# Minibinder substitutions against RNA polymerase sigma factor CarQ

The target was RNA polymerase sigma factor CarQ from *Anaerohalosphaera lusitana*.

Target sequence: MSDMSKADRFVRLLATHHGRIYAYIFTLVPNWSDADDLMQEVTAIMLRKFDDFEPGTNFVAWATSIARYEVLRLKRDKKRSSALSLDAVGQISAEMELQNNDTELRLDALKNCLSKLNEKDRRLILLKYQSDQTTRNVASTLGISIYAVYRAVDRIHSVLLRCVRRTVRQVGGVANG

Starting minibinder: SKLIKFMGNILNSLKKSGASDEEIKEVFIAQLDYIKENPKADPDEDVDTKILKLELEYLKVMAQ

Here is the predicted structure of the unmutated complex.
């Protein structure tokens, strides 16, 4: 059995994981043309840096770290200013932290609102959001019609949305900022 | 909506592939940013509903 070249090993890893890497890139840049361009750029970077990849570790995690850096670089390059300064990079990092804090507040509100649902509604909405569940499977599991599931999900979404909006407003006012 | 389901599937795939909770959260935040910056993507639902649905997907993935 001949020793596999580094390039052959890279091509096999890329072919195996291409779909998941592309899906990650599309999440960051949900535009088919831009995602395709970014995948090509990320692939070139991955090849150049493949000596830095530790064999036996998570190839997808390594690839997505490169993709994340490239997305941040491209977003900076698409701003009107010519080149980003160290101050601009710091401002981008600060904006991401502020968005993270708002997200945490809203997630905490949603967890609280989920706990306020009655047992039947909470069980239904959590079952609906299992990744491999169809509306038909949910209906079968709960012993109700498919139409009843659709109507209950819509109602629960409305209840949760109103509850989250109210909770976030109350916390924002109490925060004594 | 096809967009929110696709985004949720990405989060689930990351979790199952061993991505860290921090990496999954970074992708989730980027997904939220996309929804807020592109309200015409999947125009059948308003932005607040899309955000709620994605938040529910994220909480389910992180509870696994």
């Amino acid at each position: 059995m001949s020793d596999m070249s580094k390039a052959d090993r890279f091509v096999r890893l890329l072919a195996t994981h291409h779909g998941r890497i592309y899906a990650y890139i599309f999440t960051l840049v949900p535009n088919w043309s831009d995602a395709d361009d970014l995948m090509q750029e990320v692939t070139a970077i991955m090849l150049r840096k493949f000596d830095d990849f530790e064999p036996g570790t998570n190839f997808v995690a390594w690839a997505t770290s490169i993709a994340r850096y490239e997305v941040l670089r491209l977003k900076r390059d698409k701003k009107r200013s010519s080149a980003l300064s160290l101050d601009a990079v710091g401002q981008i990092s600060a904006e991401m932290e502020l968005q993270n804090n708002d997200t945490e507040l809203r997630l905490d509100a949603l967890k609280n609102c989920l706990s306020k649902l009655n047992e039947k509604d909470r069980r239904l909405i959590l079952l609906k959001y299992q990744s491999d569940q169809t509306t038909r499977n949910v209906a079968s599991t709960l012993g109700i019609s498919i139409y009843a599931v659709y109507r209950a999900v819509d109602r629960i979404h409305s209840v949760l949305l109103r509850c989250v909006r109210r909770t976030v407003r109350q916390v924002g006012g109490v925060a004594n900022g | 909506s096809k967009l929110i389901k696709f985004m949720g599937n990405i989060l689930n795939s990351l979790k199952k592939s061993g991505a860290s909770d921090e990496e999954i959260k970074e992708v989730f935040i980027a997904q939220l940013d996309y929804i807020k910056e592109n309200p015409k993507a999947d125009p059948d639902e308003d932005v607040d509903t899309k955000i709620l649905k994605l938040e529910l997907e994220y909480l389910k993935v992180m509870a696994q």

All structures and outcomes below came from computational prediction, not from laboratory measurement.

## Mutant 1

Substituting glutamate 26 to leucine in the binder's second helix was predicted to leave binding about unchanged. Glu26 had formed a salt bridge with target Arg68, whereas leucine made no lasting contact, so the bridge appeared dispensable. The starting design remained the reference, meaning the best design so far.

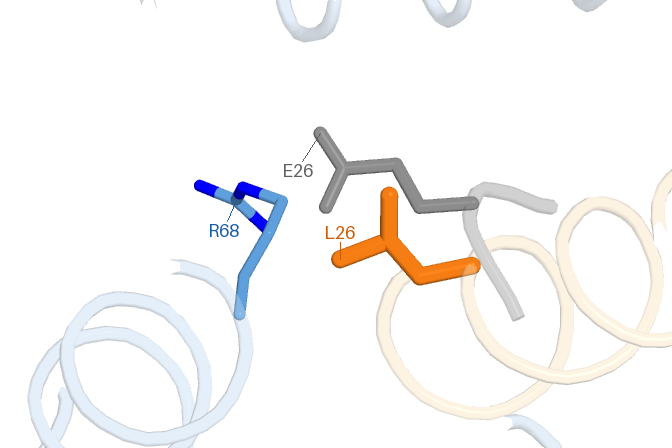
Glutamate 26 to leucine near target Arg68, with the old side chain gray, the new one orange and target residues blue. Each close-up shows one of several predicted models, with close polar atoms joined by dashes; the text goes by what most predictions agree on, which may be fewer bonds.

## Mutant 2

Glutamate 55 to arginine, in the third helix, gave a much weaker predicted binder than the reference. Glu55 had lain against target Arg106 and Leu107, pairing its charge with Arg106. The mutant could not be placed reliably on the target, plausibly because the charge reversal turned attraction into repulsion.

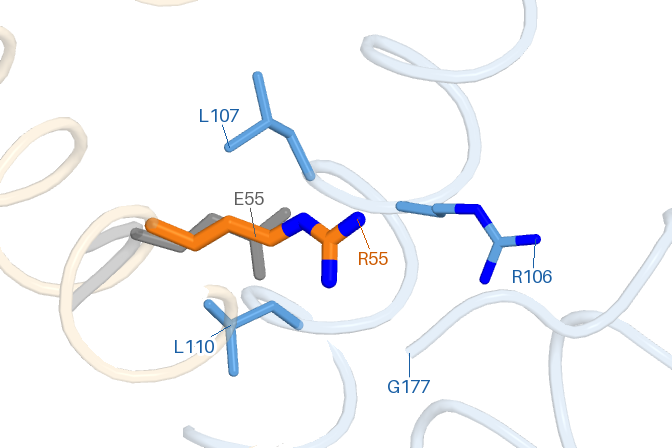
Glutamate 55 to arginine, with target Arg106, Leu107 and Leu110.

## Mutant 3

The lysine 53 to tyrosine mutant performed far worse than the reference in the predictions. Lys53, in the third helix, had rested on target His157. Tyrosine kept that contact and added a hydrogen bond, but the binder shifted and its Tyr34 left target Pro30. The rigid ring may have fitted only at the expense of the wider interface.

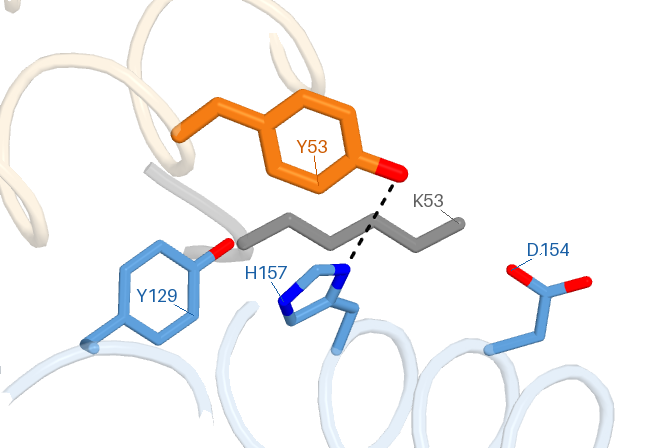
Lysine 53 to tyrosine, with target Tyr129, Asp154 and His157.

## Mutant 4

With lysine 53 to glutamine and glutamate 55 to glutamine together, predicted binding was far worse. No dependable binding arrangement emerged. Neutral Gln55 could not reproduce the salt bridge to target Arg106, and Gln53 offered less chain to lay against target His157. Either could have been responsible.

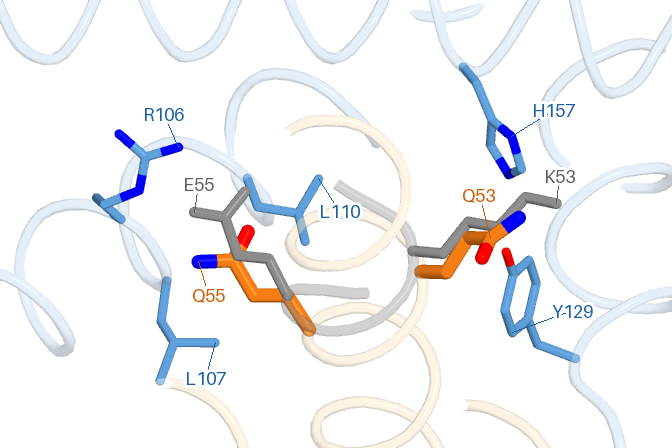
Lysine 53 and glutamate 55, each to glutamine, with target Arg106, Leu107, Tyr129 and His157.

## Mutant 5

For predicted binding, alanine 19 to histidine with lysine 60 to glutamine was beneficial. Binder Ala19, in a loop, had grazed target Asn58, while histidine found no stable partner. In the third helix, Gln60 lay against target Tyr129 and Gln130 just as lysine had. These contacts neither explained the gain nor showed which substitution supplied it. Both were carried into the new reference.

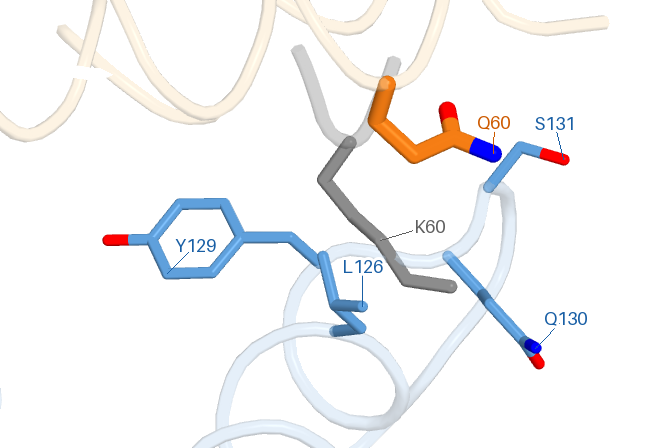
Lysine 60 to glutamine, with target Leu126, Tyr129 and Gln130.

## Mutant 6

In this binder, leucine 52 to arginine sharply reduced predicted binding. From the third helix, Leu52 had nestled among target Leu110, His157, Leu160 and Leu161. The mutant's placement was uncertain, probably because this largely hydrophobic patch could not accommodate a long, charged side chain.

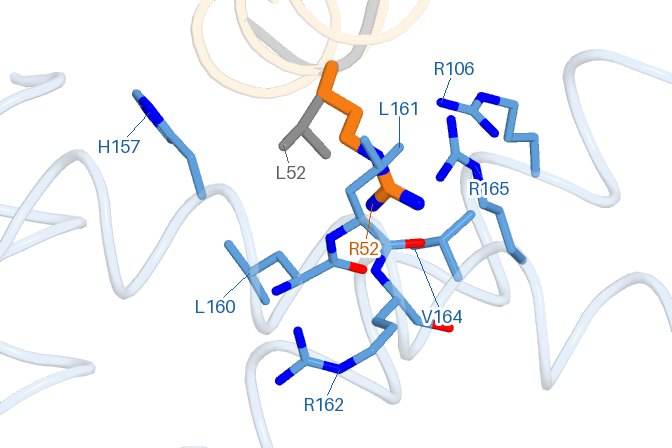
Leucine 52 to arginine, overlaid on the earlier design's pose, with target His157, Leu160 and Leu161.

## Mutant 7

Combining glutamate 37 to aspartate with leucine 52 to lysine was predicted to weaken binding greatly. Glu37, in the second helix, had touched target Trp32, and Leu52 had filled the leucine-rich patch. No reliable complex emerged. Given the arginine result, a charge at position 52 was the likelier cause, although Asp37 was never tested alone.

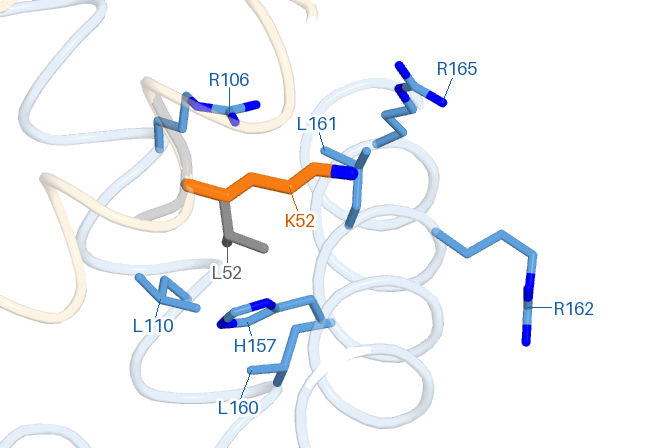
Leucine 52 to lysine, overlaid on the earlier design's pose, with target Leu110, His157, Leu160 and Leu161.

## Mutant 8

Glutamate 57 to tyrosine, in the third helix, made a stronger predicted binder than the reference. Both residues contacted target Tyr129, but an aromatic ring probably suited that neighbor better than a carboxylate. The binder also repositioned, gaining packing between its Asn12 and target Ser131, its Lys53 and target Tyr129, and its Gln60 and target Leu126. This mutant became the reference.

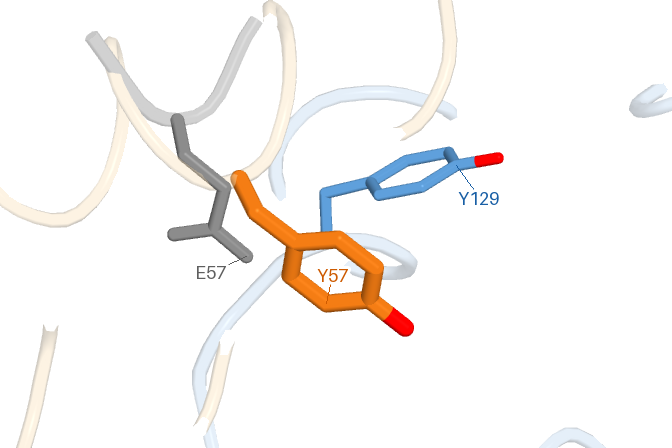
Glutamate 57 to tyrosine, beside target Tyr129.

## Mutant 9

The mutant carrying lysine 40 to aspartate and glutamate 45 to aspartate was predicted to perform on par with the reference. Neither loop position engaged the target consistently, before or after. Binder Ile10 gained a contact with target Thr27 to no evident benefit, and the reference stood.

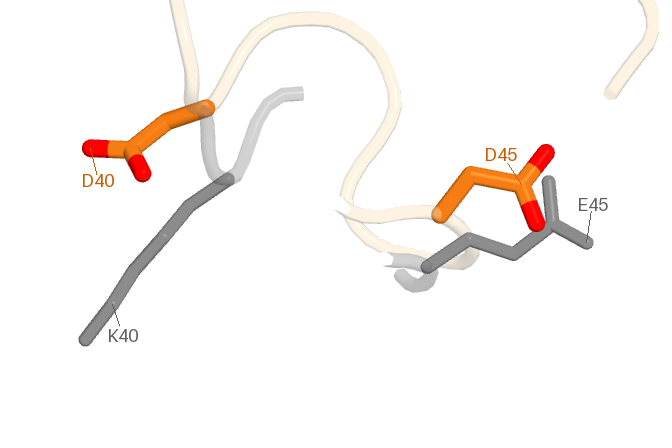
Lysine 40 and glutamate 45, each to aspartate, with no target residue close enough to draw.

## Mutant 10

With lysine 25 to leucine and leucine 59 to glutamate, modelled binding was much worse. In the second helix, Leu25 gave up the salt bridge to target Glu104. In the third, Glu59 still touched target Leu107 and Lys111, but both it and binder Leu52 lost target Leu110. The broken bridge and the new charge among leucines were both plausible causes.

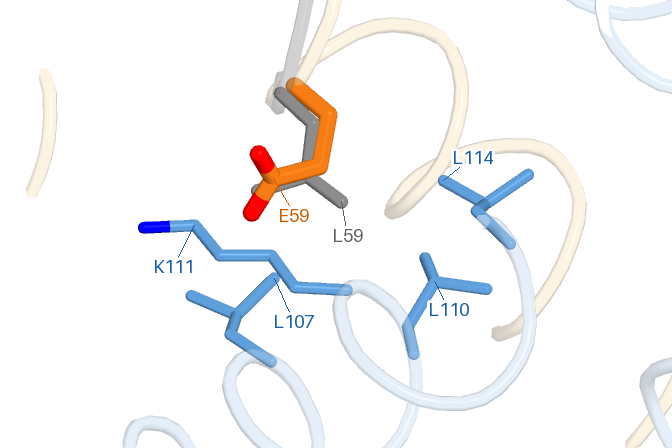
Leucine 59 to glutamate, with target Leu107, Leu110, Lys111 and Leu114.

## Mutant 11

For predicted binding, leucine 56 to glutamine was very harmful. Leu56, midway along the third helix, had fitted against target Leu110, Leu114, Tyr129 and Leu160. Glutamine kept Tyr129 and hydrogen-bonded to target His157 but lost the leucines. The polar bond apparently could not replace that hydrophobic packing.

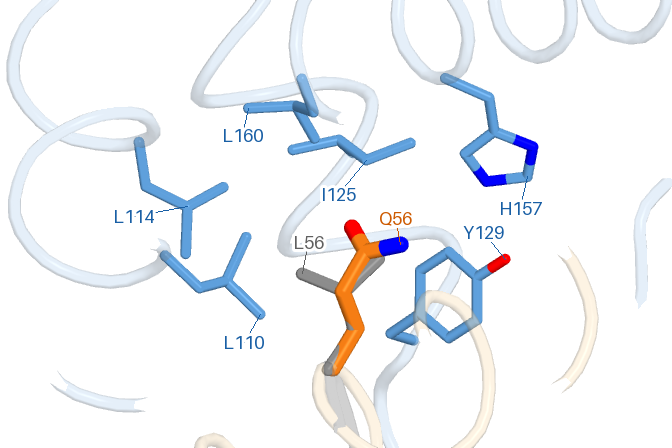
Leucine 56 to glutamine, with target Leu110, Leu114, Tyr129, His157 and Leu160.

## Mutant 12

On its own, glutamate 45 to aspartate did not appreciably alter predicted binding. As in mutant 9, this loop position had no persistent target contact with either acid. The substitution was not kept.

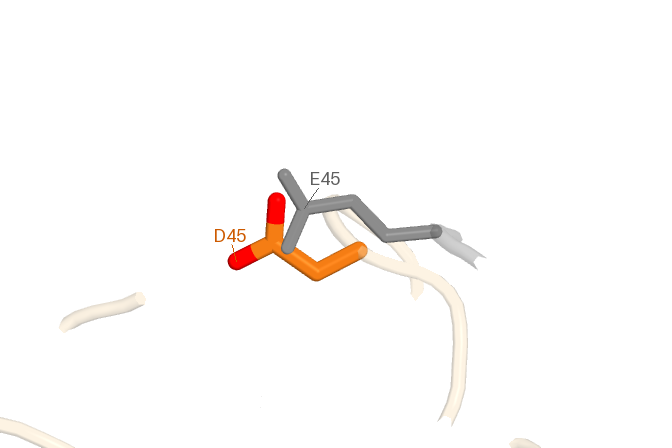
Glutamate 45 to aspartate, with no target residue near enough to show.

## Mutant 13

Serine 13 to glutamine, in the first helix, was predicted to leave binding essentially unchanged. The binder moved, but the longer glutamine found no consistent target partner, just as serine had found none. The reference was retained.

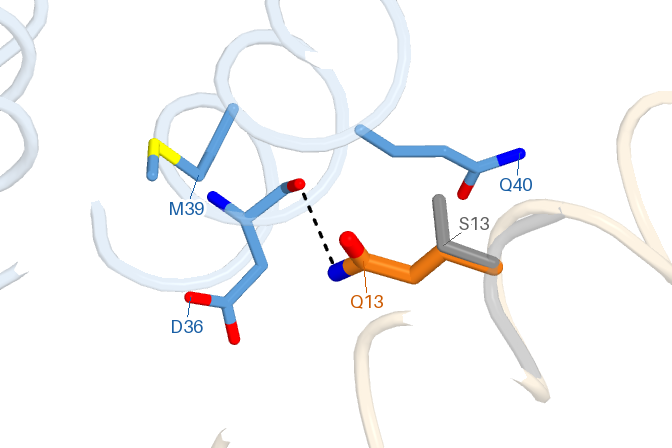
Serine 13 to glutamine, with the old binder overlaid on the new pose, near target Asp36, Met39 and Gln40.

## Mutant 14

Leucine 14 to alanine with leucine 56 to valine gave a weaker predicted binder than the reference. Position 14, in the first helix, had no regular target contact either way. Val56 kept target Tyr129 but lost Leu110, Leu114 and Leu160, and the binder shifted. Valine was probably too short for the pocket, although Ala14 might also have loosened the binder's own fold.

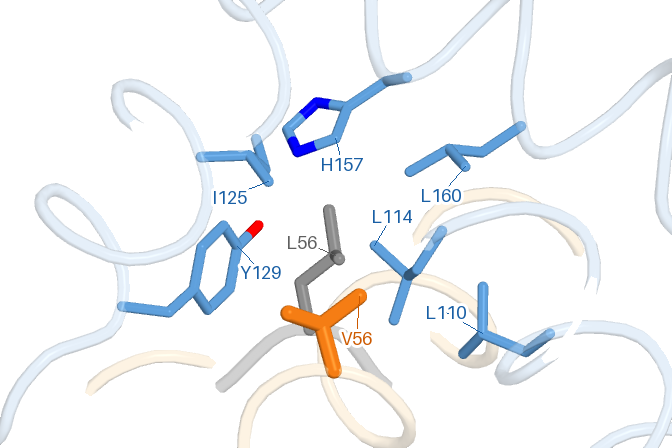
Leucine 56 to valine, with target Leu110, Leu114, Tyr129 and Leu160.

## Mutant 15

The glutamine 60 to methionine mutant performed about as well as the reference in the predictions. Gln60 had packed against target Leu126 and Tyr129 and hydrogen-bonded to the Leu126 backbone. Methionine kept only the packing, suggesting that the bond was dispensable or offset by a more hydrophobic contact. Glutamine stayed.

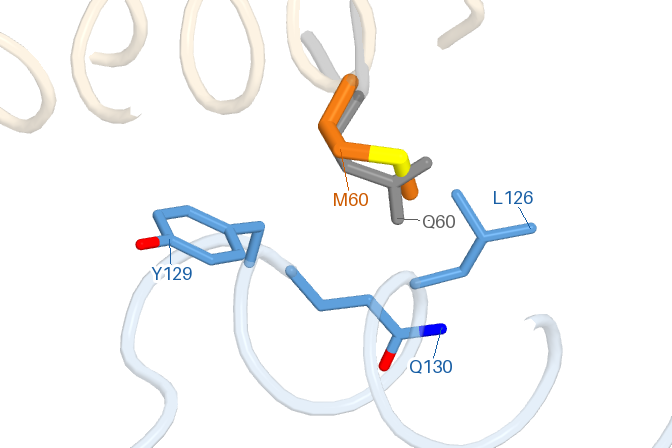
Glutamine 60 to methionine, with target Leu126, Tyr129 and Gln130.

## Mutant 16

With lysine 36 to glutamine, in the second helix, predicted binding was largely unaffected. Lysine had held no target contact, and glutamine only brushed target Gln99 as the binder shifted, seemingly too lightly to matter. The reference stood.

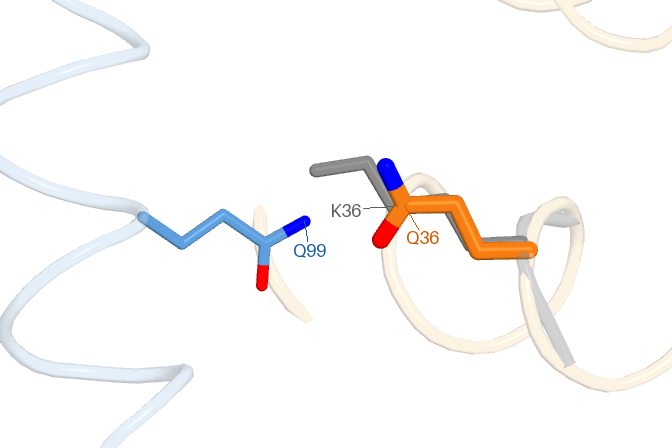
Lysine 36 to glutamine, with the old binder overlaid on the new pose, near target Gln99.

## Mutant 17

For predicted binding, phenylalanine 6 to methionine was inconsequential. Phe6, in the first helix, had rested on target Phe26 in the starting design but had no stable partner in the reference, leaving little to lose. Methionine merely grazed target Gly19 in a shifted complex and was not adopted.

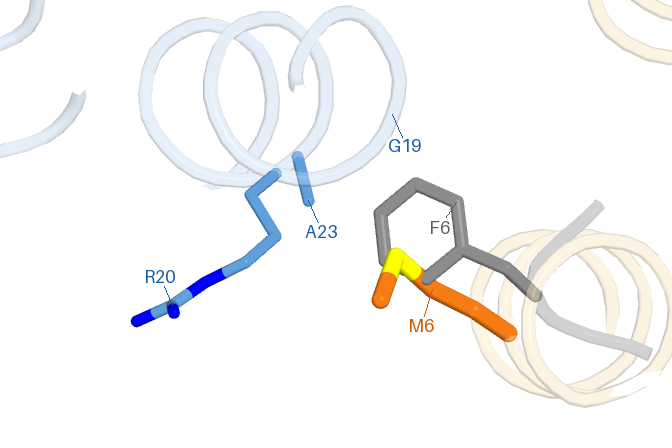
Phenylalanine 6 to methionine, with target Gly19, Arg20 and Ala23.

## Mutant 18

Tyrosine 58 to phenylalanine, in the third helix, did not noticeably alter predicted binding. Both rings lay against target Leu107, so the hydroxyl appeared unnecessary. The reference kept its tyrosine.

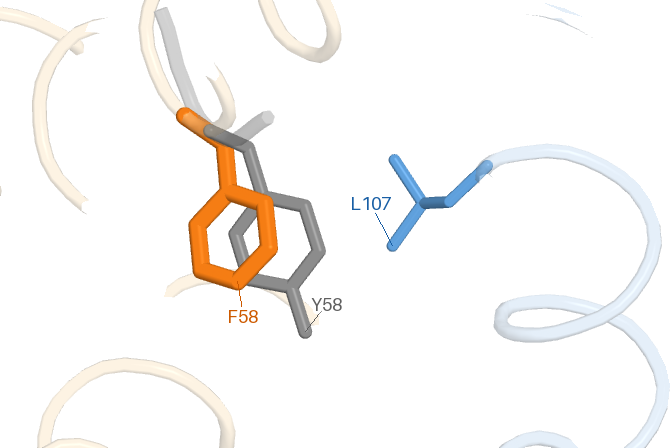
Tyrosine 58 to phenylalanine, beside target Leu107.

## Final design

The best design was mutant 8, carrying alanine 19 to histidine, glutamate 57 to tyrosine and lysine 60 to glutamine. It was predicted to bind far better than the starting design, with a confidently modelled interface.

Final sequence: SKLIKFMGNILNSLKKSGHSDEEIKEVFIAQLDYIKENPKADPDEDVDTKILKLELYYLQVMAQ

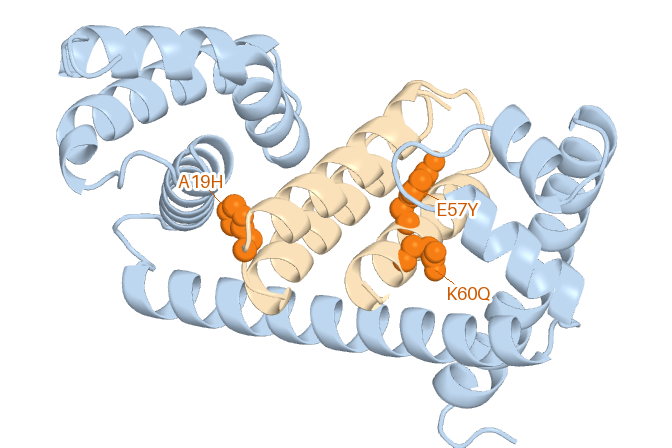
The final complex, with the target pale blue, the binder pale orange and side chains that differ from the start as orange spheres.

## What the predictions favored

The binder's third helix carried the core of the interface. The predictions favored leucines at 52 and 56, facing the hydrophobic surface around target Leu110 and Leu160, and probably at 59, which was changed only in a pair. They also favored an acid at binder position 55 opposite target Arg106, lysine over tyrosine at 53, and tyrosine at 57 against target Tyr129. Position 58 accepted either tyrosine or phenylalanine, and position 60 either glutamine or methionine.

Around this core, binder Phe28 packed against target Thr103 and Leu107, binder Asp46 and Asp48 paired with target Arg165, and binder Lys25 paired with target Glu104, though none was tested alone. The substitutions tried at binder positions 6, 13, 26, 36, 40 and 45 mattered little.

The predictions argued against putting charged or polar side chains into the leucine-rich patch, reversing the charge at binder position 55 and, less certainly, shortening binder Leu56. A new hydrogen bond to target His157 did not compensate when packing was lost elsewhere.